Student: The target is a bacterial protein with a barstar (barnase inhibitor) domain: MNTNKKIIDINLLKLKTKQNFLNTLNQELNFPSYFGSNLDALDECMRDLSWIQEKEIILNFNNINKLKDRNSELYHLIHDASSFYKQYWEENNHEKIVTINF
The starting binder is a nanobody, numbered sequentially along its chain: QVQLQESGGGLVQAGGSLRLSCAASGNDLDIHFAGWYRQAPGKEREFVAGIRRTRTATADSVKGRFTISRDNAKNTVYLQMNSLKPEDTAVYYCAAVSSITLGLYWGQGTQVTVSS

The two are predicted to dock like this:
């Protein structure tokens, strides 16, 4: 596997709670041990990602439209957060390339 | 529990301005996300603008015309709407996500009508 790119696929249909979403990102992106498992901590970690050695990260949130039908509240939490993270990585001049697809 | 109350809606001529307010009250008020959505007749509710702590995001259709801000001391979020167009006519809803409960809360909506 090429170590310059990290691809992470998350099936949103496996998530039932908002805490599941935080925990899943923590696990998939290997957040630092001081991660407090709250939205502020999530935002800080998602704007950093410096502990990940790959220069390019592709994060795919699969089935978001199906989540909208099943769990509107969880959908909005994930969609709104993802929109802010996508905008952050697209707007600024970063050494790391982070692509968020949803 | 978080309760959201919108105010500031009304009738305005095209080119005019309105300022919407959304006051949050209730227990454990640590609001992580606050934002505005709107719904025109026959259309789906759409995102307008949001604020997460100090960062803002604004929909392309209103970029440069609408500005979101918050006053944490008053637990209030504002939407300044300038250069209003008839296309901006909708019911505007405040939404918030609590840092504590992760719950999504909606206001009852306020009508904005822009006449040509």
């Amino acid at each position: 596997m090429n170590t310059n790119k990290k691809i992470i696929d998350i099936n949103l249909l496996k998530l039932k709670t908002k805490q599941n979403f935080l925990n899943t990102l923590n696990q998939e992106l290997n957040f630092p041990s001081y991660f407090g498992s709250n939205l502020d901590a999530l935002d800080e970690c998602m704007r950093d990602l410096s502990w990940i050695q790959e220069k390019e990260i592709i994060l795919n949130f699969n089935n978001i439209n199906k989540l909208k039908d099943r769990n509107s509240e969880l959908y909005h939490l994930i969609h709104d957060a993802s929109s802010f993270y996508k905008q952050y990585w697209e707007e600024n001049n970063h050494e790391k390339i982070v692509t968020i697809n949803f | 529990q978080v309760q959201l109350q919108e105010s500031g809606g009304g009738l305005v001529q095209a080119g005019g301005s309105l300022r919407l307010s959304c006051a949050a009250s209730g227990n454990d008020l640590d609001i992580h996300f606050a934002g505005w959505y709107r719904q025109a007749p026959g259309k789906e509710r759409e995102f307008v603008a949001g604020i997460r702590r100090t960062r803002t995001a604004t929909a392309d259709s209103v970029k440069g015309r609408f500005t979101i801000s918050r006053d944490n001391a008053k637990n209030t979020v504002y939407l300044q709407m300038n250069s209003l167009k008839p296309e901006d006519t909708a019911v505007y809803y405040c939404a918030a996500v609590s840092s504590i409960t992760l719950g999504l809360y909606w206001g009852q909506g306020t009508q904005v009508t822009v006449s040509s």
Where does it sit?

Tutor: On a mostly helical surface, where the target's hydrophobic L39, L77, A81 and F84 lie among charged residues, including K18, D40, D43 and D80. All structures and effects here come from computer prediction, not measurement. Each candidate is compared with the reference, the best design so far.

Student: In the binder's CDR3, L104 lies against target E73 and H76, with a backbone hydrogen bond to E73. What does L104I do?

Tutor: Predicted affinity is essentially unchanged, so the reference stays. Isoleucine touches both residues without the hydrogen bond, which suggests that bond contributes little.

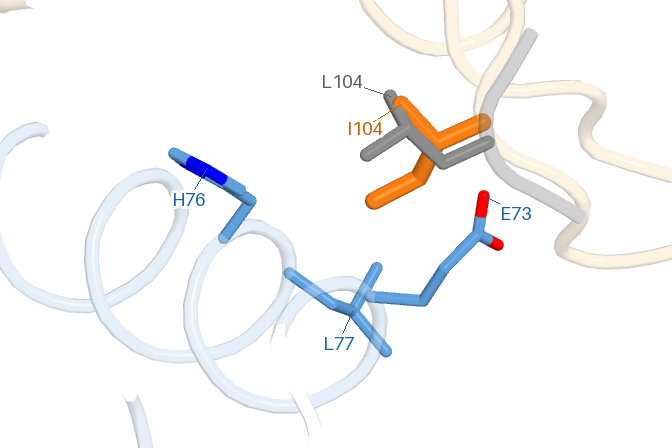
L104I near target E73, H76 and L77, with the old side chain gray, the new one orange and target residues blue. Only one of the repeated predictions is pictured each time, with dashes for its possible hydrogen bonds; some don't hold up in repeat predictions, and the text doesn't count them.

Student: R52 in CDR2 forms a salt bridge with target D43 and touches A81 and F84. What about R52L?

Tutor: The predicted effect is negative, and we keep arginine. The model cannot place this candidate reliably, though losing the salt bridge is a plausible cost in this background.

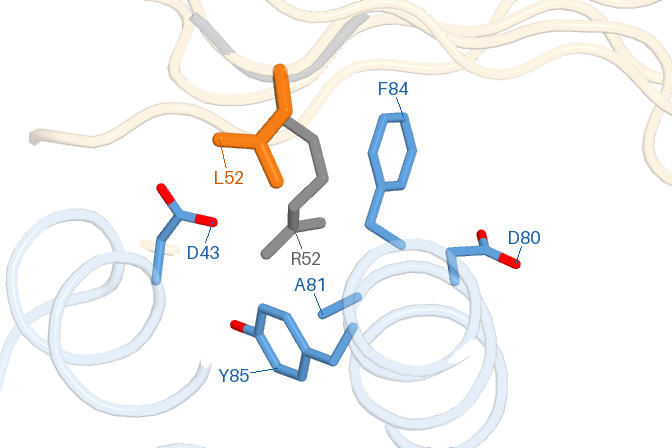
R52L with target D43, D80, A81, F84 and Y85.

Student: L102 in CDR3 touches target K18 and L39 and hydrogen-bonds to K18 through its backbone. And L102E?

Tutor: A large predicted gain makes this the reference. Glutamate forms a salt bridge with K18, touches N38 and hydrogen-bonds to the backbone of L39. An acid probably suits this spot because it pairs with both lysine and backbone.

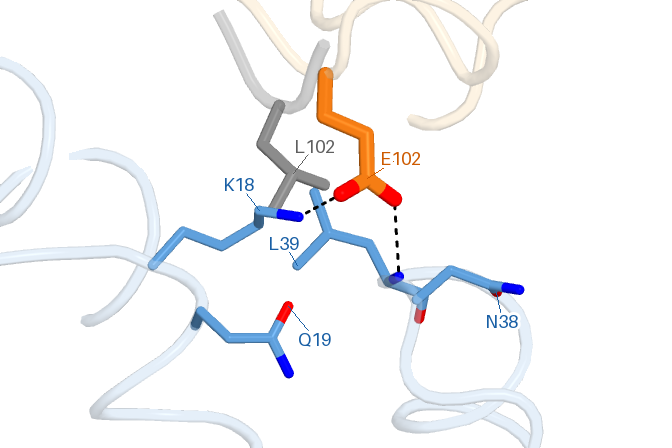
L102E with target K18, Q19, N38 and L39.

Student: H32 in CDR1 touches target L39 and hydrogen-bonds to D40, while binder R52 still pairs with D43 and L104 meets E73 and H76. What comes of H32W/R52L/L104F?

Tutor: Predicted affinity increases, and all three carry forward. W32 keeps the D40 bond and reaches A81, L52 rests on A81 and F84, and F104 lies against H76. Added hydrophobic contact may outweigh the lost salt bridge, but no single substitution can take the credit.

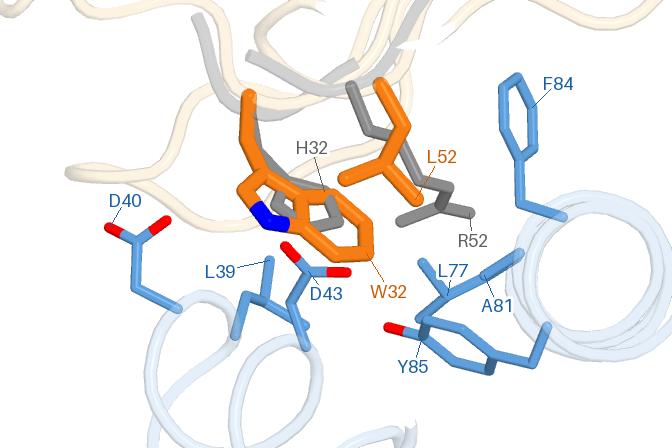
H32W and R52L with target L39, D40, D43, L77, A81, F84 and Y85.

Student: V97 in CDR3 only grazes target L39 and L77. How does V97Y fare?

Tutor: The predicted effect is neutral, so valine stays. Tyrosine contacts both leucines more fully, but binder Y37 loses contact with target H76, and binder E102 its packing on K18. These changes may cancel.

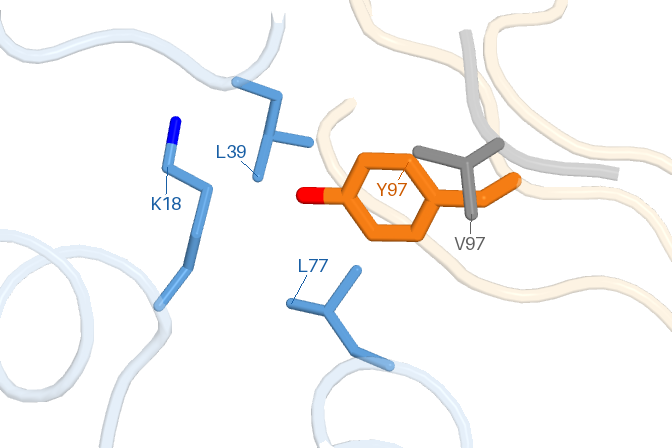
V97Y with target K18, L39 and L77.

Student: F33 in CDR1 rests against target F84. What happens with F33T?

Tutor: It is far less likely to bind, by the model, and is dropped. Threonine still touches F84, but its small, polar side chain probably replaces little of the packing between two aromatic rings.

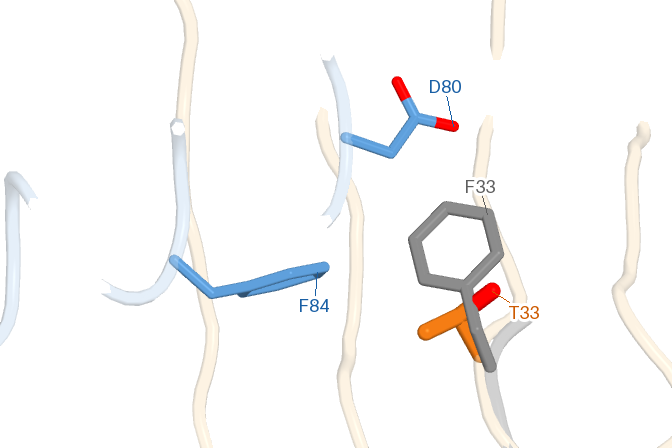
F33T with target D80 and F84.

Student: S99 in CDR3 just brushes target D40. What does S99E give?

Tutor: A predicted gain, and a new reference. E99 lies against N38 and L39 and hydrogen-bonds to the backbone of L39 and D40. Those bonds seem to outweigh both the nearby negative charge of D40 and the loss of binder E102's salt bridge with K18.

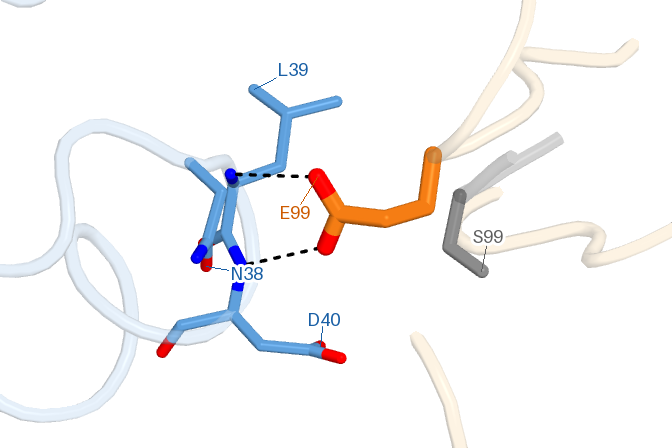
S99E with target N38, L39 and D40.

Student: A57 in CDR2 touches target F84. How about A57P?

Tutor: The predicted effect is strongly negative, so alanine stays. Proline still meets F84, but binder T56 loses its backbone hydrogen bond to target Q87, and binder R55 leaves F84. The rigid ring may distort the loop.

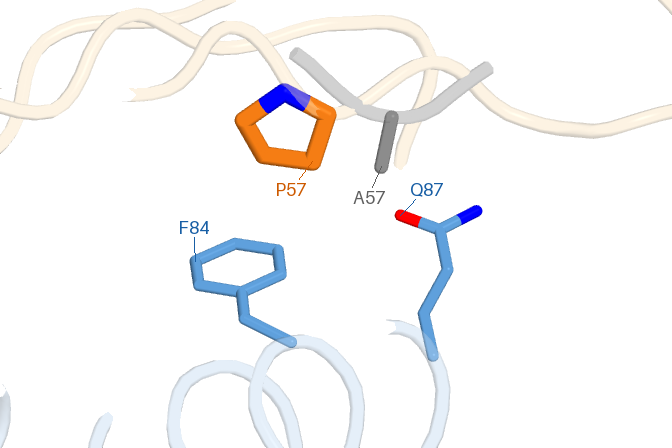
A57P with target F84 and Q87.

Student: T54 in CDR2 has no consistent target contact. Does T54D matter?

Tutor: Predicted affinity holds level, and the reference stands. Aspartate makes no lasting contact either, so its charge probably has little to act on.

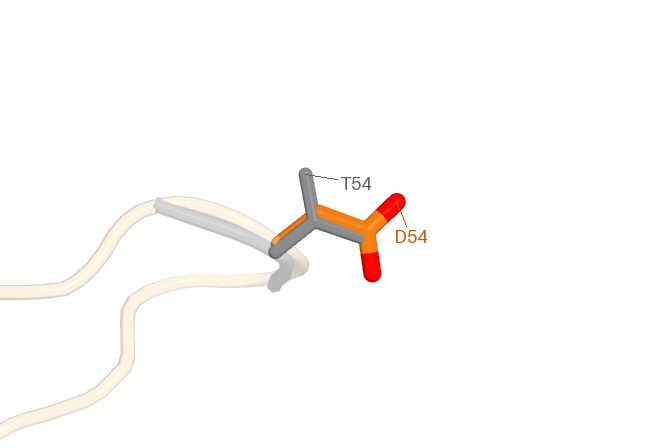
T54D, with no target residue close enough to draw.

Student: Back at binder A57, beside target F84, what does A57L do?

Tutor: This is expected to be a stronger binder and becomes the reference. Leucine spans S83, F84 and Q87, probably covering surface that alanine cannot reach, without proline's backbone constraint. Binder E99 and E102 also gain contacts with target K18.

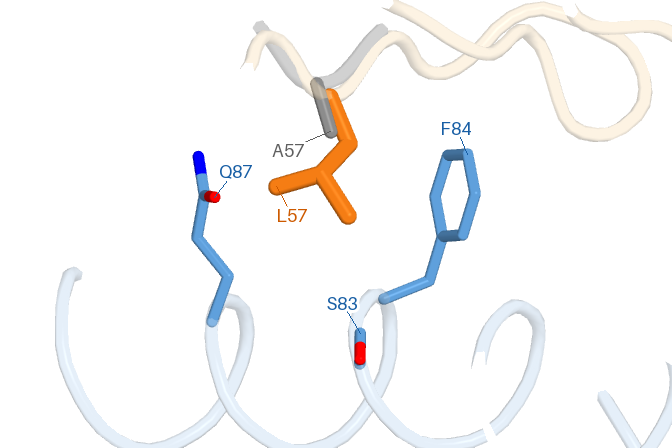
A57L with target S83, F84 and Q87.

Student: In CDR2, G50 skims target F84 and L52 rests on it. In CDR3, T101 makes a backbone hydrogen bond to target K18. What about G50P/L52E/T101V?

Tutor: Predicted affinity decreases sharply, and none is kept. No reliable binding arrangement emerges. Glutamate near target D43 could be repelled, and proline could strain the backbone, but the effects cannot be separated.

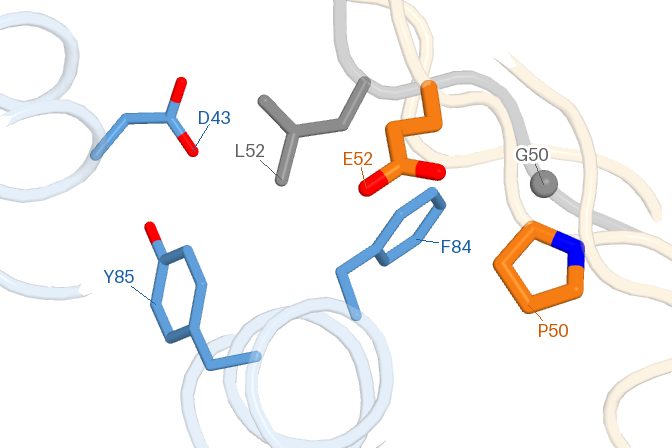
L52E and G50P, laid onto the earlier design's pose, with target D43, F84 and Y85.

Student: I100 in CDR3 makes only glancing contact with target K18. And I100T?

Tutor: There is no appreciable predicted change, so isoleucine remains. Threonine has no regular target contact, suggesting this side chain is peripheral.

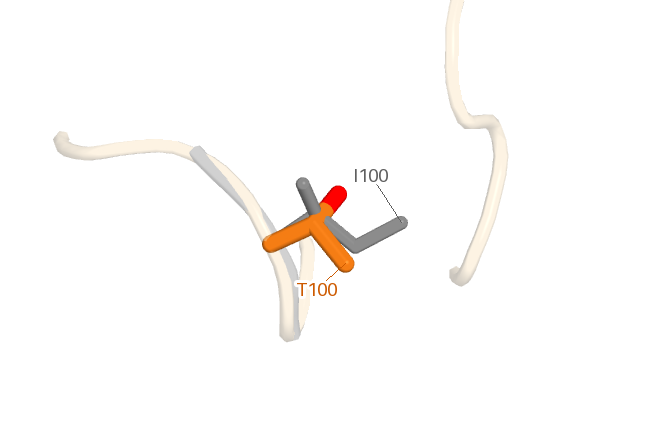
I100T, with no target residue near enough to show.

Student: In CDR2, R53 forms a salt bridge with target D40, and R55 forms one with D43 while lying against the like-charged R47. Binder V97 touches target L77. What follows from R53G/R55K/V97Y?

Tutor: A large predicted loss, leaving the reference as it is. G53 loses contact, K55 touches F84 and stays near R47 without bridging to D43, and Y97 meets L39 and L77. Since V97Y alone is neutral on an earlier reference, the two lost salt bridges are the likelier cause.

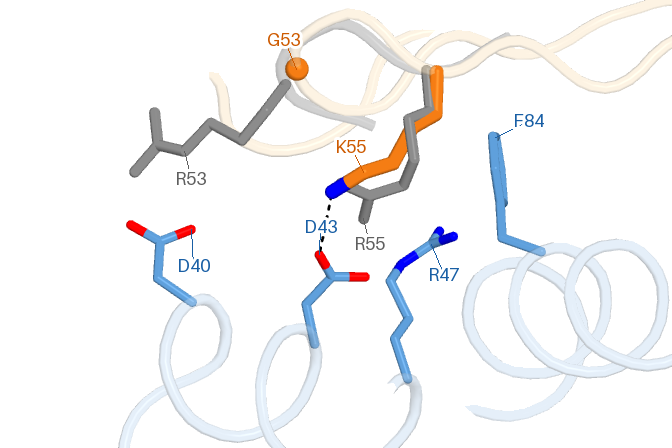
R55K and R53G with target D40, D43, R47 and F84.

Student: Binder L52 touches target F84, L57 covers S83, F84 and Q87, and F104 meets E73, H76 and L77. How does L52F/L57I/F104L do?

Tutor: It is expected to be a much weaker binder and is set aside. The model finds no dependable placement, so contacts cannot explain the result. All three remain hydrophobic, which hints that shape matters too.

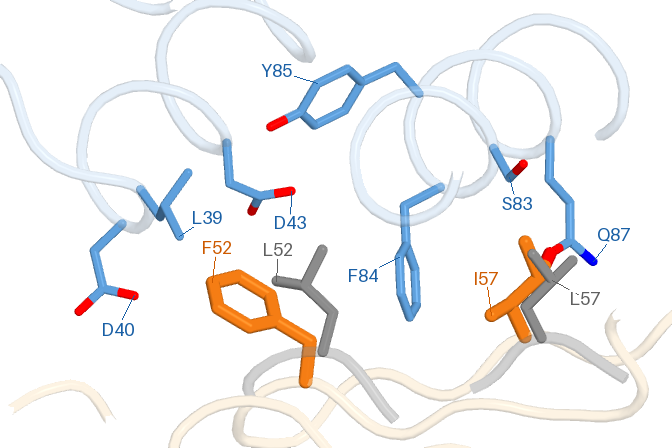
L52F and L57I with target L39, D40, D43, S83, F84, Y85 and Q87.

Student: With binder L57 on target S83, F84 and Q87, what is the effect of L57Y?

Tutor: Predicted affinity decreases, so leucine stays. Tyrosine touches the same residues, but binder T101 and E102 lose contacts with target K18. The larger ring may shift how the nanobody sits.

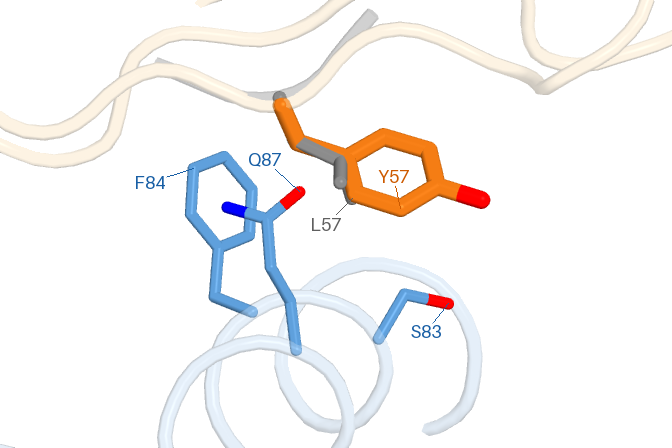
L57Y with target S83, F84 and Q87.

Student: And L52F alone, where the binder's leucine rests on target F84?

Tutor: The predicted loss is large, and the reference stands. Phenylalanine touches D43 and F84, while binder W32, R55 and V97 lose packing on target A81, R47 and L77, respectively. The rigid ring probably crowds a space that leucine or flexible arginine can fit. It could also account for the predicted loss with L52F/L57I/F104L.

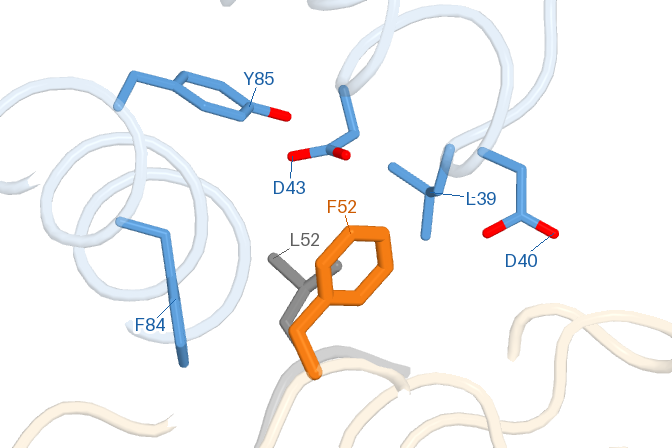
L52F with target L39, D40, D43, F84 and Y85.

Student: Which design comes out best overall?

Tutor: The one carrying H32W/R52L/A57L/S99E/L102E/L104F, which has a confidently modelled interface and is expected to be a much stronger binder than the start: QVQLQESGGGLVQAGGSLRLSCAASGNDLDIWFAGWYRQAPGKEREFVAGILRTRTLTADSVKGRFTISRDNAKNTVYLQMNSLKPEDTAVYYCAAVSEITEGFYWGQGTQVTVSS

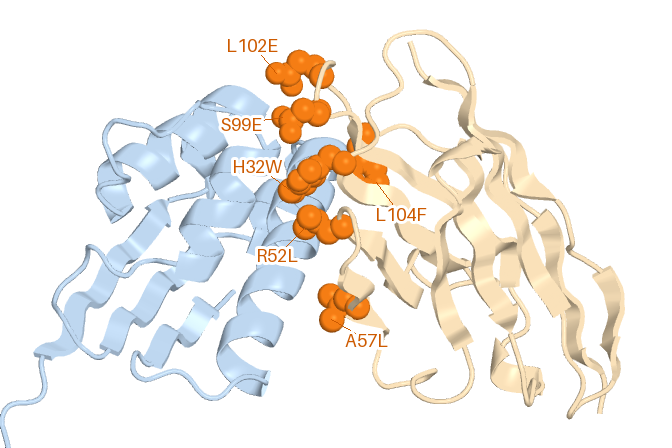
The final complex, with the target pale blue, the binder pale orange and side chains that differ from the start as orange spheres.

Student: So what does this target want from a binder?

Tutor: Around target F84, the predictions favor well-fitted hydrophobic groups: an aromatic ring at binder 33, leucine at 57 and, in this background, leucine at 52. That leucine is favored only as part of a group with W32 and F104, which cover target L39, A81, H76 and L77.

They also favor glutamates at binder 99 and 102, near target K18 and the backbone around L39, and keeping the arginines at 53 and 55 opposite target D40 and D43. Framework Y37 and E44, untested here, contact target D80 and K68.

Binder positions 54, 97 and 100 tolerate the substitutions tried, with no predicted gain. The predictions argue against threonine at 33, phenylalanine at 52, proline or tyrosine at 57, and probably against replacing both arginines together.